# Exploring a minibinder's interface with a Streptomyces NUDIX hydrolase

The starting design is a 64-residue minibinder that lays a four-stranded sheet against a NUDIX hydrolase from Streptomyces.

Target sequence: MTERTDPMTWTLKSERPQPAGYLTVRCRTYVQPDGKDSEWDILHGSRTVALVAFTEDGRGILVRQFRPGPGKVLAELPGGMIEPGEEVLHAAARELLEETGYQAGSAEVVMRTYLASYATLVRYAVLARDCRKVAEPTPDAEEFVDPVTLSQDAYVDHLLGGEYTDADVGLAGLVAAGLLLRKP

Starting binder: MKYLKEDNYLILATRDPEDPKRFKAFVYIVKGNKMRSETIEIYDPNGDIDDVLERALKIAKEEQ

Backbone model:
Amino acid sequence: MTERTDPMTWTLKSERPQPAGYLTVRCRTYVQPDGKDSEWDILHGSRTVALVAFTEDGRGILVRQFRPGPGKVLAELPGGMIEPGEEVLHAAARELLEETGYQAGSAEVVMRTYLASYATLVRYAVLARDCRKVAEPTPDAEEFVDPVTLSQDAYVDHLLGGEYTDADVGLAGLVAAGLLLRKP
Amino acid sequence: MKYLKEDNYLILATRDPEDPKRFKAFVYIVKGNKMRSETIEIYDPNGDIDDVLERALKIAKEEQ
Repeated sequence: MTERTDPMTWTLKSERPQPAGYLTVRCRTYVQPDGKDSEWDILHGSRTVALVAFTEDGRGILVRQFRPGPGKVLAELPGGMIEPGEEVLHAAARELLEETGYQAGSAEVVMRTYLASYATLVRYAVLARDCRKVAEPTPDAEEFVDPVTLSQDAYVDHLLGGEYTDADVGLAGLVAAGLLLRKP
Repeated sequence: MKYLKEDNYLILATRDPEDPKRFKAFVYIVKGNKMRSETIEIYDPNGDIDDVLERALKIAKEEQ
């Protein structure tokens, strides 16, 4: 029995050991406290932002899109790269609007963190509230996204379930929103 | 839809589909780690979205 493929799924055509050039890896040599050299492959990248965003009536906003690494369609947090010189919260508002057509009534940075110990990428978590649909999405030509909303309960379940690539942002946003309860 | 960025302001304007001279300007204002937005309705007799963006920015700055 074959599981049905999400119609937004991309077809894997080929795979090779050498990168296409999208990811930048830099080799750094450090001098350790004992004086010995240590070489590390470092993933080099830009700042990014992702949003835990709620509509005026409390629904959570997601974007379904294919993720080449996992190789499947995931319900992702809206977000993207922060352009050089761009304010973090402007980038958050821009990405939310472009990908979903929503305008946030207010937003706040709730966490700044790193992607991984071997990466220069900094990730910003944004909590956005009172979001209203004000336009049709205008994704870039090579972006294929399907914005969706979930009830608050379903949204929390999704973010706790981890089937997206910004789980650290998702959890930070839920804590900041008061939706992730601590139970005795 | 078109936007304008200046300092801590981001302005986005959309044209009313039924009146080409009416616009909504969505203003995003960042202070520290927080952002708020507001909506300004603007009539422009020339239907010029670039003028609308500049006027919305001016209005938003004067309200601060």

The binder's fourth strand pairs with a target strand, with Met35 and Ser37 making backbone hydrogen bonds to target Ala107 and Gly105. Binder Leu10, Leu12, Tyr28 and Val30 rest on a target helix carrying Leu89, His90, Ala93 and Leu97, while binder Lys5 reaches Glu83 and Glu86 in an acidic loop. Throughout, residues numbered 83 or higher belong to the target.

All structures and binding effects here are computed rather than measured, so they may be mistaken. Each candidate is made from, and compared with, the best design so far, called the incumbent.

## 1. Asp7→Asn

Asp7→Asn leaves the ranking about the same. This binder loop residue only grazes target Glu87 and His90, and asparagine grazes just His90, so its charge seems to matter little. The starting design remains the incumbent.

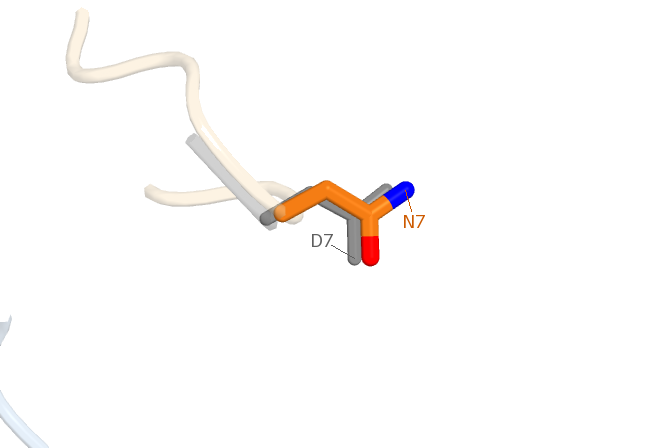
Asp7→Asn, with the old side chain gray and the new one orange; target residues, blue in close-ups, are too distant to appear here. Throughout, dashed lines are the polar contacts of just the one model drawn; some don't hold up in repeat predictions, and the text doesn't count them.

## 2. Val30→Arg

With Val30→Arg, the design is predicted to bind worse. Valine on the third strand sits against target Leu89 and His90, whereas the mutant cannot be placed reliably on the target. A long, charged side chain probably suits this partly nonpolar patch poorly, and valine stays.

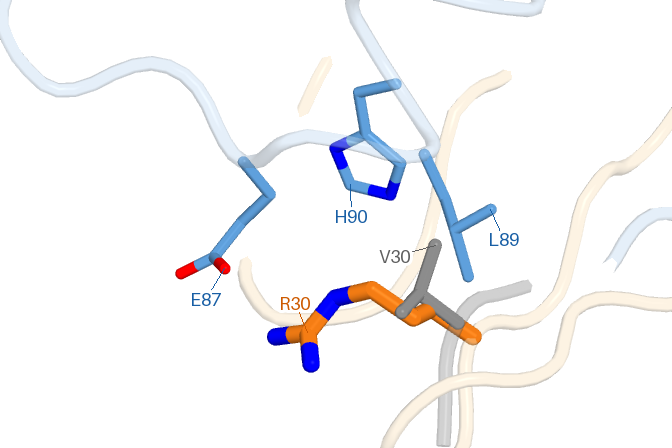
Val30→Arg beside target Glu87, Leu89 and His90.

## 3. Tyr3→Arg and Tyr9→His

Together, Tyr3→Arg and Tyr9→His make the modelled interaction much stronger. On the first strand, Tyr3 only brushes target Arg94, but Arg3 forms a salt bridge with Glu83, despite the like charge of Arg94 nearby. Binder Lys5 meanwhile loses both its salt bridges. Position 9 hardly meets target His90 in either form.

The new charge pair is a plausible explanation, though neither mutation is tested alone. Both enter the incumbent.

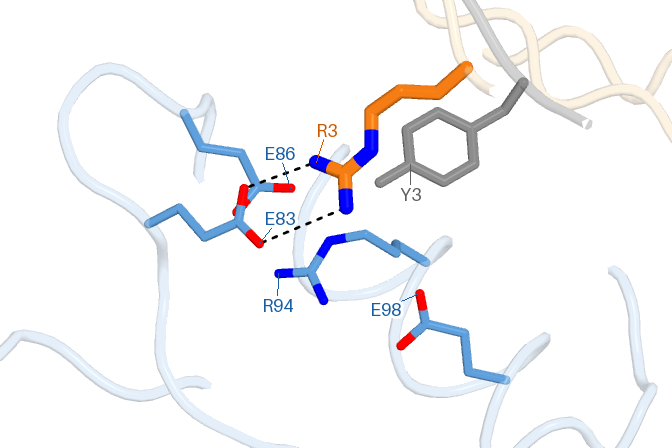
Tyr3→Arg with target Glu83, Glu86, Arg94 and Glu98.

## 4. Val27→His, Val30→Gln and Lys34→Glu

The combination of Val27→His, Val30→Gln and Lys34→Glu ranks far worse and is discarded. No dependable binding arrangement emerges. Of the replaced residues, only Val30 is well seated on the target, against Leu89 and His90. Losing that nonpolar contact may hurt, but the three effects cannot be separated.

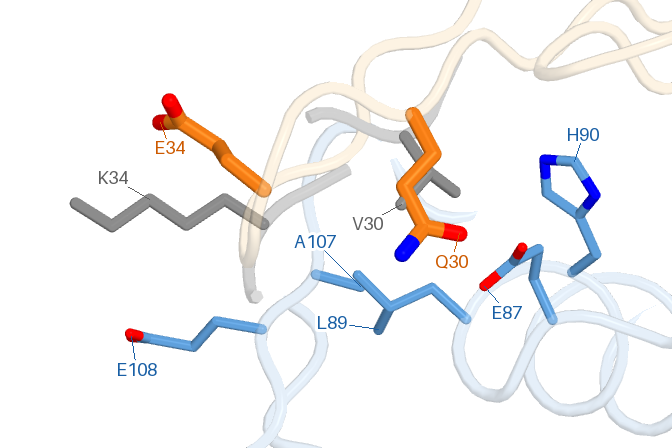
Val30→Gln and Lys34→Glu near target Glu87, Leu89, His90, Ala107 and Glu108.

## 5. Arg3→Ile and Tyr28→Lys

Pairing Arg3→Ile with Tyr28→Lys is predicted to be severely damaging. Isoleucine cannot replace the salt bridge to target Glu83, and lysine puts a charge where an aromatic ring lies against Ala93 and Gln103. Either could explain why the binder's position becomes uncertain. Neither mutation is kept.

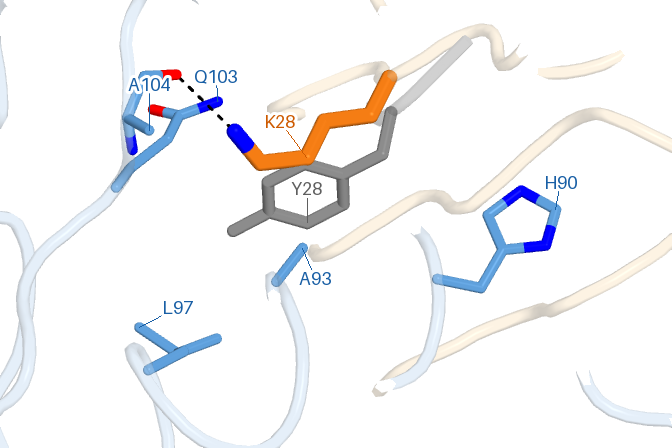
Tyr28→Lys among target His90, Ala93, Leu97 and Gln103.

## 6. Lys34→Arg

Lys34→Arg is predicted to be tolerated, with no clear gain. Lysine on the fourth strand only skims the target, while arginine lies against Glu108 and forms a salt bridge with it. Binder Asn33, however, loses a hydrogen bond to the backbone of target Val109, which may offset the benefit. The incumbent keeps lysine.

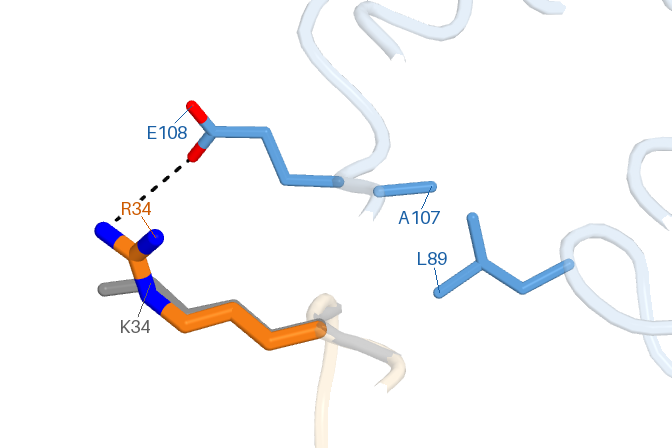
Lys34→Arg alongside target Leu89, Ala107 and Glu108.

## 7. Lys5→Arg, His9→Phe and Tyr28→Phe

Making Lys5→Arg, His9→Phe and Tyr28→Phe at once is expected to enhance affinity. The incumbent's Lys5 scarcely reaches the target, but Arg5 forms salt bridges with Glu83 and Glu86, a role suited to its broad, charged tip. Phe9 remains peripheral, and Phe28 preserves tyrosine's contacts.

Elsewhere, binder Leu10 and Ser37 gain hydrogen bonds to target His90 and Gln103, respectively, while Asn33 loses one to Val109 and Phe26 comes away from Gln103. The credit cannot be assigned to one mutation, and all three carry forward.

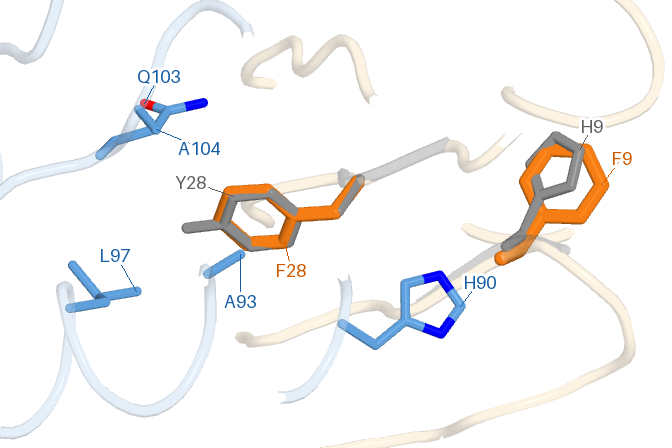
Tyr28→Phe and His9→Phe with target His90, Ala93, Leu97 and Gln103.

## 8. Arg5→Gln

After Arg5→Gln, the modelled interaction gets much weaker. Glutamine hydrogen-bonds to the backbone of target Gly85 but gives up the salt bridges to Glu83 and Glu86. This single mutation suggests that a neutral polar group is a poor substitute for positive charge beside the acidic loop. Arg5 stays.

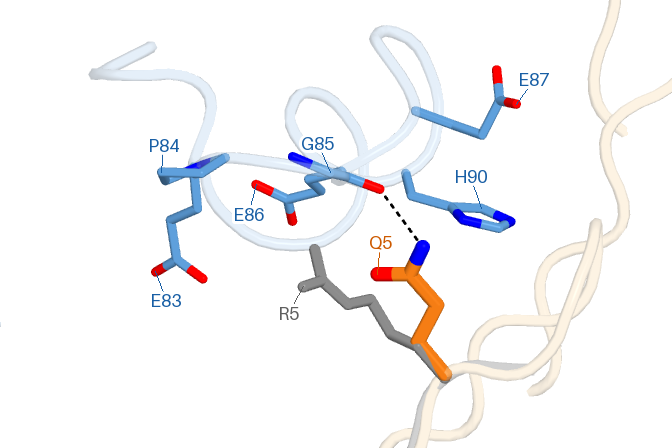
Arg5→Gln facing target Glu83, Gly85, Glu86 and their neighbours.

## 9. Phe26→Pro and Val30→Ser

The candidate carrying Phe26→Pro and Val30→Ser ranks worse and is set aside. Proline contacts target Gln103 instead of Leu97 and Val134, and serine exchanges valine's packing for hydrogen bonds to Glu87 and His90. Binder Leu10 and Phe28 also lose their backbone hydrogen bonds to His90. The new contacts apparently fail to cover these losses.

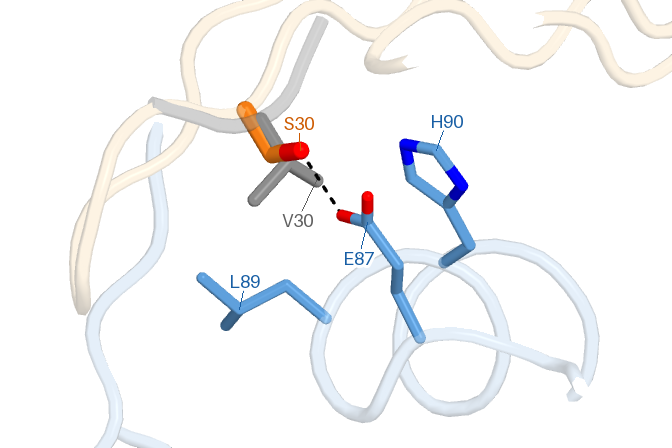
Val30→Ser next to target Glu87, Leu89 and His90.

## 10. Phe26→Pro

On its own, Phe26→Pro is predicted to bind about as well as the incumbent, which stays unchanged. This third-strand position again trades target Leu97 and Val134 for Gln103, at little apparent cost. That points to Val30→Ser as the likelier liability in the previous candidate, consistent with a preference for a compact nonpolar residue at position 30.

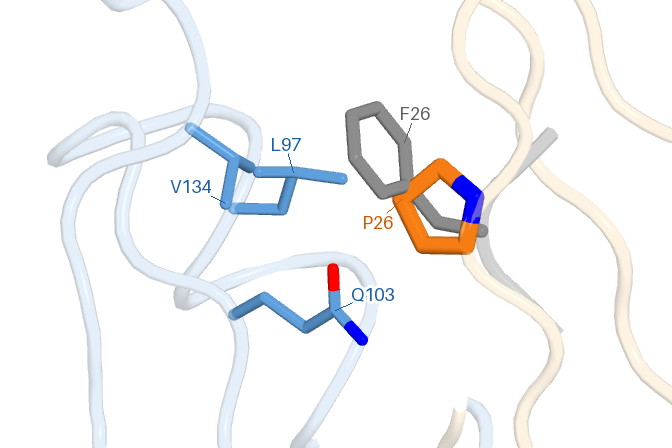
Phe26→Pro with target Leu97, Gln103 and Val134.

## 11. Met35→Tyr

Met35→Tyr is expected to reduce affinity sharply. Methionine nestles between the target helix and strand, touching Leu89, Ala93, Ser106 and Ala107. Tyrosine keeps most of these contacts and the backbone pairing, but hydrogen bonds disappear between binder Phe28 and target His90, and between binder Ser37 and target Gln103. The rigid ring may shift the sheet where flexible methionine fits comfortably. Methionine is retained.

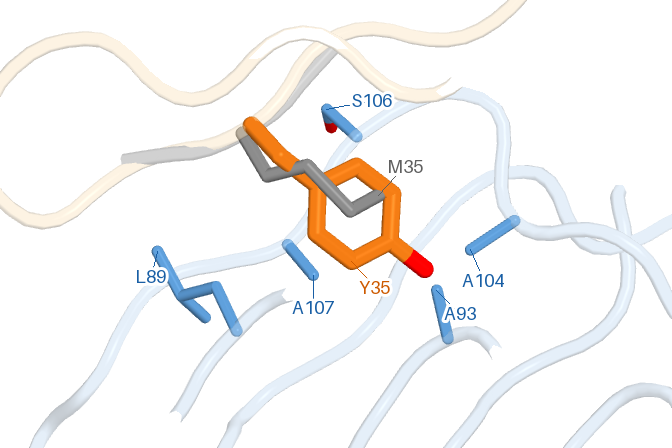
Met35→Tyr amid target Leu89, Ala93, Ala104, Ser106 and Ala107.

## 12. Arg3→Asp and Phe28→Tyr

With Arg3→Asp and Phe28→Tyr, the modelled interaction gets weaker. Arg3 bridges to both target Glu83 and Glu86 in the incumbent, whereas aspartate finds no lasting contact, plausibly because the acidic loop repels it. Tyr28 still rests on Ala93 and Gln103, but backbone hydrogen bonds to His90 are lost. Since tyrosine served in earlier incumbents, the charge reversal is the likelier cause, though it is not isolated. Both mutations are dropped.

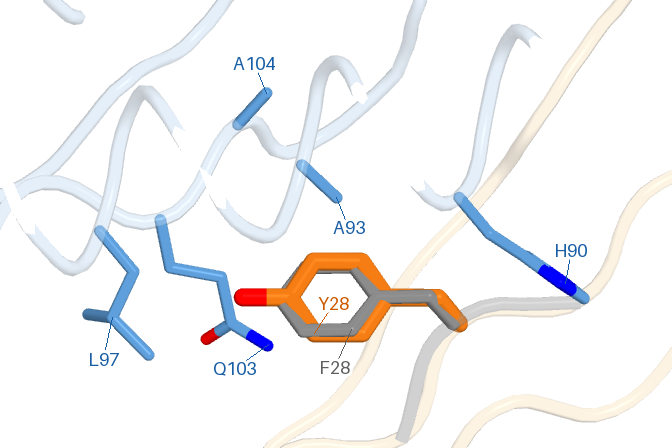
Phe28→Tyr beside target His90, Ala93, Leu97 and Gln103.

## 13. Met35→Phe and Ser37→Thr

Met35→Phe plus Ser37→Thr is predicted to bind far worse, so the incumbent stands. Phenylalanine touches the same target residues as methionine, yet the strand pairing unravels: binder positions 33, 35 and 37 lose their backbone bonds to target Val109, Ala107 and Gly105. Extra bulk from the ring, the branched threonine or both may hold the strands apart.

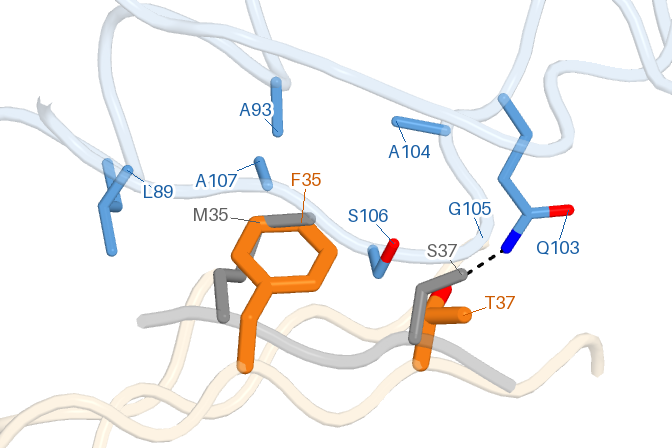
Met35→Phe and Ser37→Thr with target Leu89, Ala93 and Gln103 through Ala107.

## 14. Asn8→Gln, Arg36→Gly and Glu38→Pro

Introducing Asn8→Gln, Arg36→Gly and Glu38→Pro is predicted to be highly damaging, and none is kept. In the incumbent, Asn8 and Glu38 make backbone hydrogen bonds to target His90 and Gln103, while Arg36 makes little contact. The mutant has no trustworthy placement to inspect. Glycine's flexibility and proline's missing backbone NH could both unsettle the fourth strand.

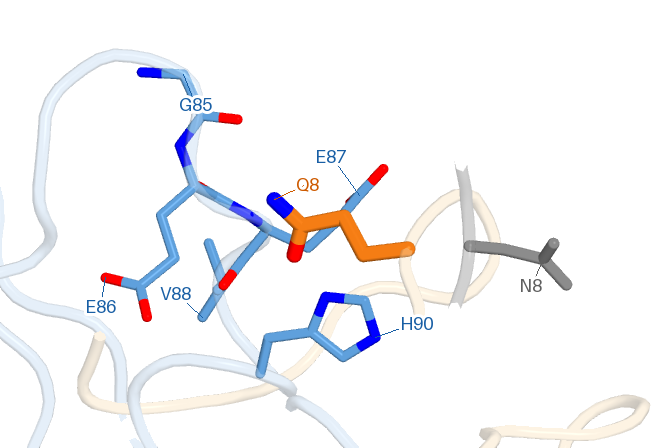
Asn8→Gln, overlaid on the earlier design's pose, near target Gly85 through Val88 and His90.

## 15. Leu10→Thr

Leu10→Thr ranks far worse, leaving leucine in place. On the second strand, leucine lies against target His90 and makes a backbone hydrogen bond to it. Threonine still touches His90 and offers a different hydrogen bond, so the contacts do not readily explain so large a drop. Its smaller nonpolar surface may contribute.

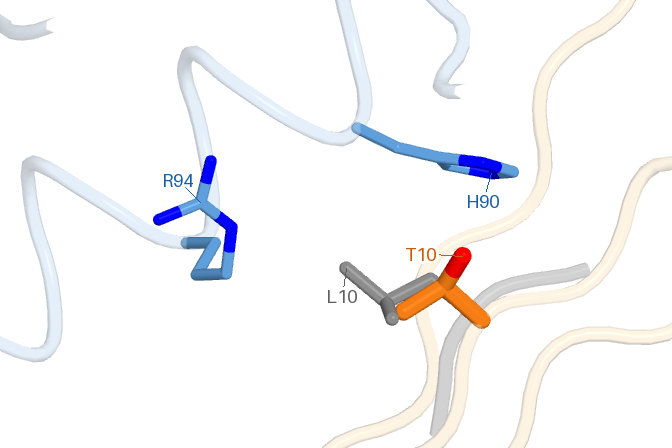
Leu10→Thr by target His90 and Arg94.

## 16. Leu12→Met

Leu12→Met is predicted to be strongly advantageous. From the second strand, leucine contacts target Arg94 and Leu97; methionine keeps both and reaches Glu98. Binder Phe26 also gains packing against Gln103, and Phe28 against Leu97. The longer, unbranched side chain probably follows the helix surface more closely and lets its neighbours settle. This candidate becomes the incumbent.

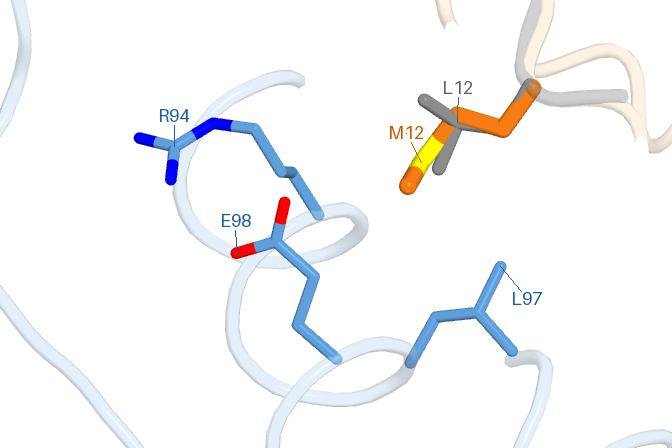
Leu12→Met against target Arg94, Leu97 and Glu98.

## What this target wants from a binder

The best design overall carries Tyr3→Arg, Lys5→Arg, Tyr9→Phe, Leu12→Met and Tyr28→Phe. It ranks far better than the start, and its interface is predicted with confidence.

Final binder: MKRLREDNFLIMATRDPEDPKRFKAFVFIVKGNKMRSETIEIYDPNGDIDDVLERALKIAKEEQ

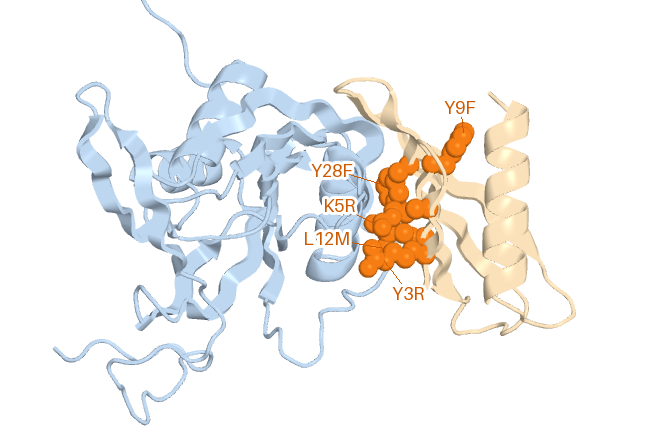
The final complex, with the target pale blue, the binder pale orange and side chains that differ from the start as orange spheres.

The predictions favor positive charge facing target Glu83 and Glu86, supplied by arginines at binder positions 3 and 5, with the most direct evidence at 5. Along the target helix, they favor nonpolar binder side chains of particular shapes: leucine at 10, flexible methionine at 12, compact valine at 30 and probably an aromatic ring at 28. At the target's strand edge, they favor intact backbone pairing, with binder Met35 and a small Ser37.

Binder positions 7, 26 and 34 each tolerate the single mutation tried there. The predictions argue against removing the positive charges by the acidic loop, placing polar residues at 10 or 30, or putting a ring at 35, and more tentatively against glycine or proline in the fourth strand. An extra hydrogen bond or salt bridge offers little predicted benefit when it costs the packing and backbone bonds that seat the sheet.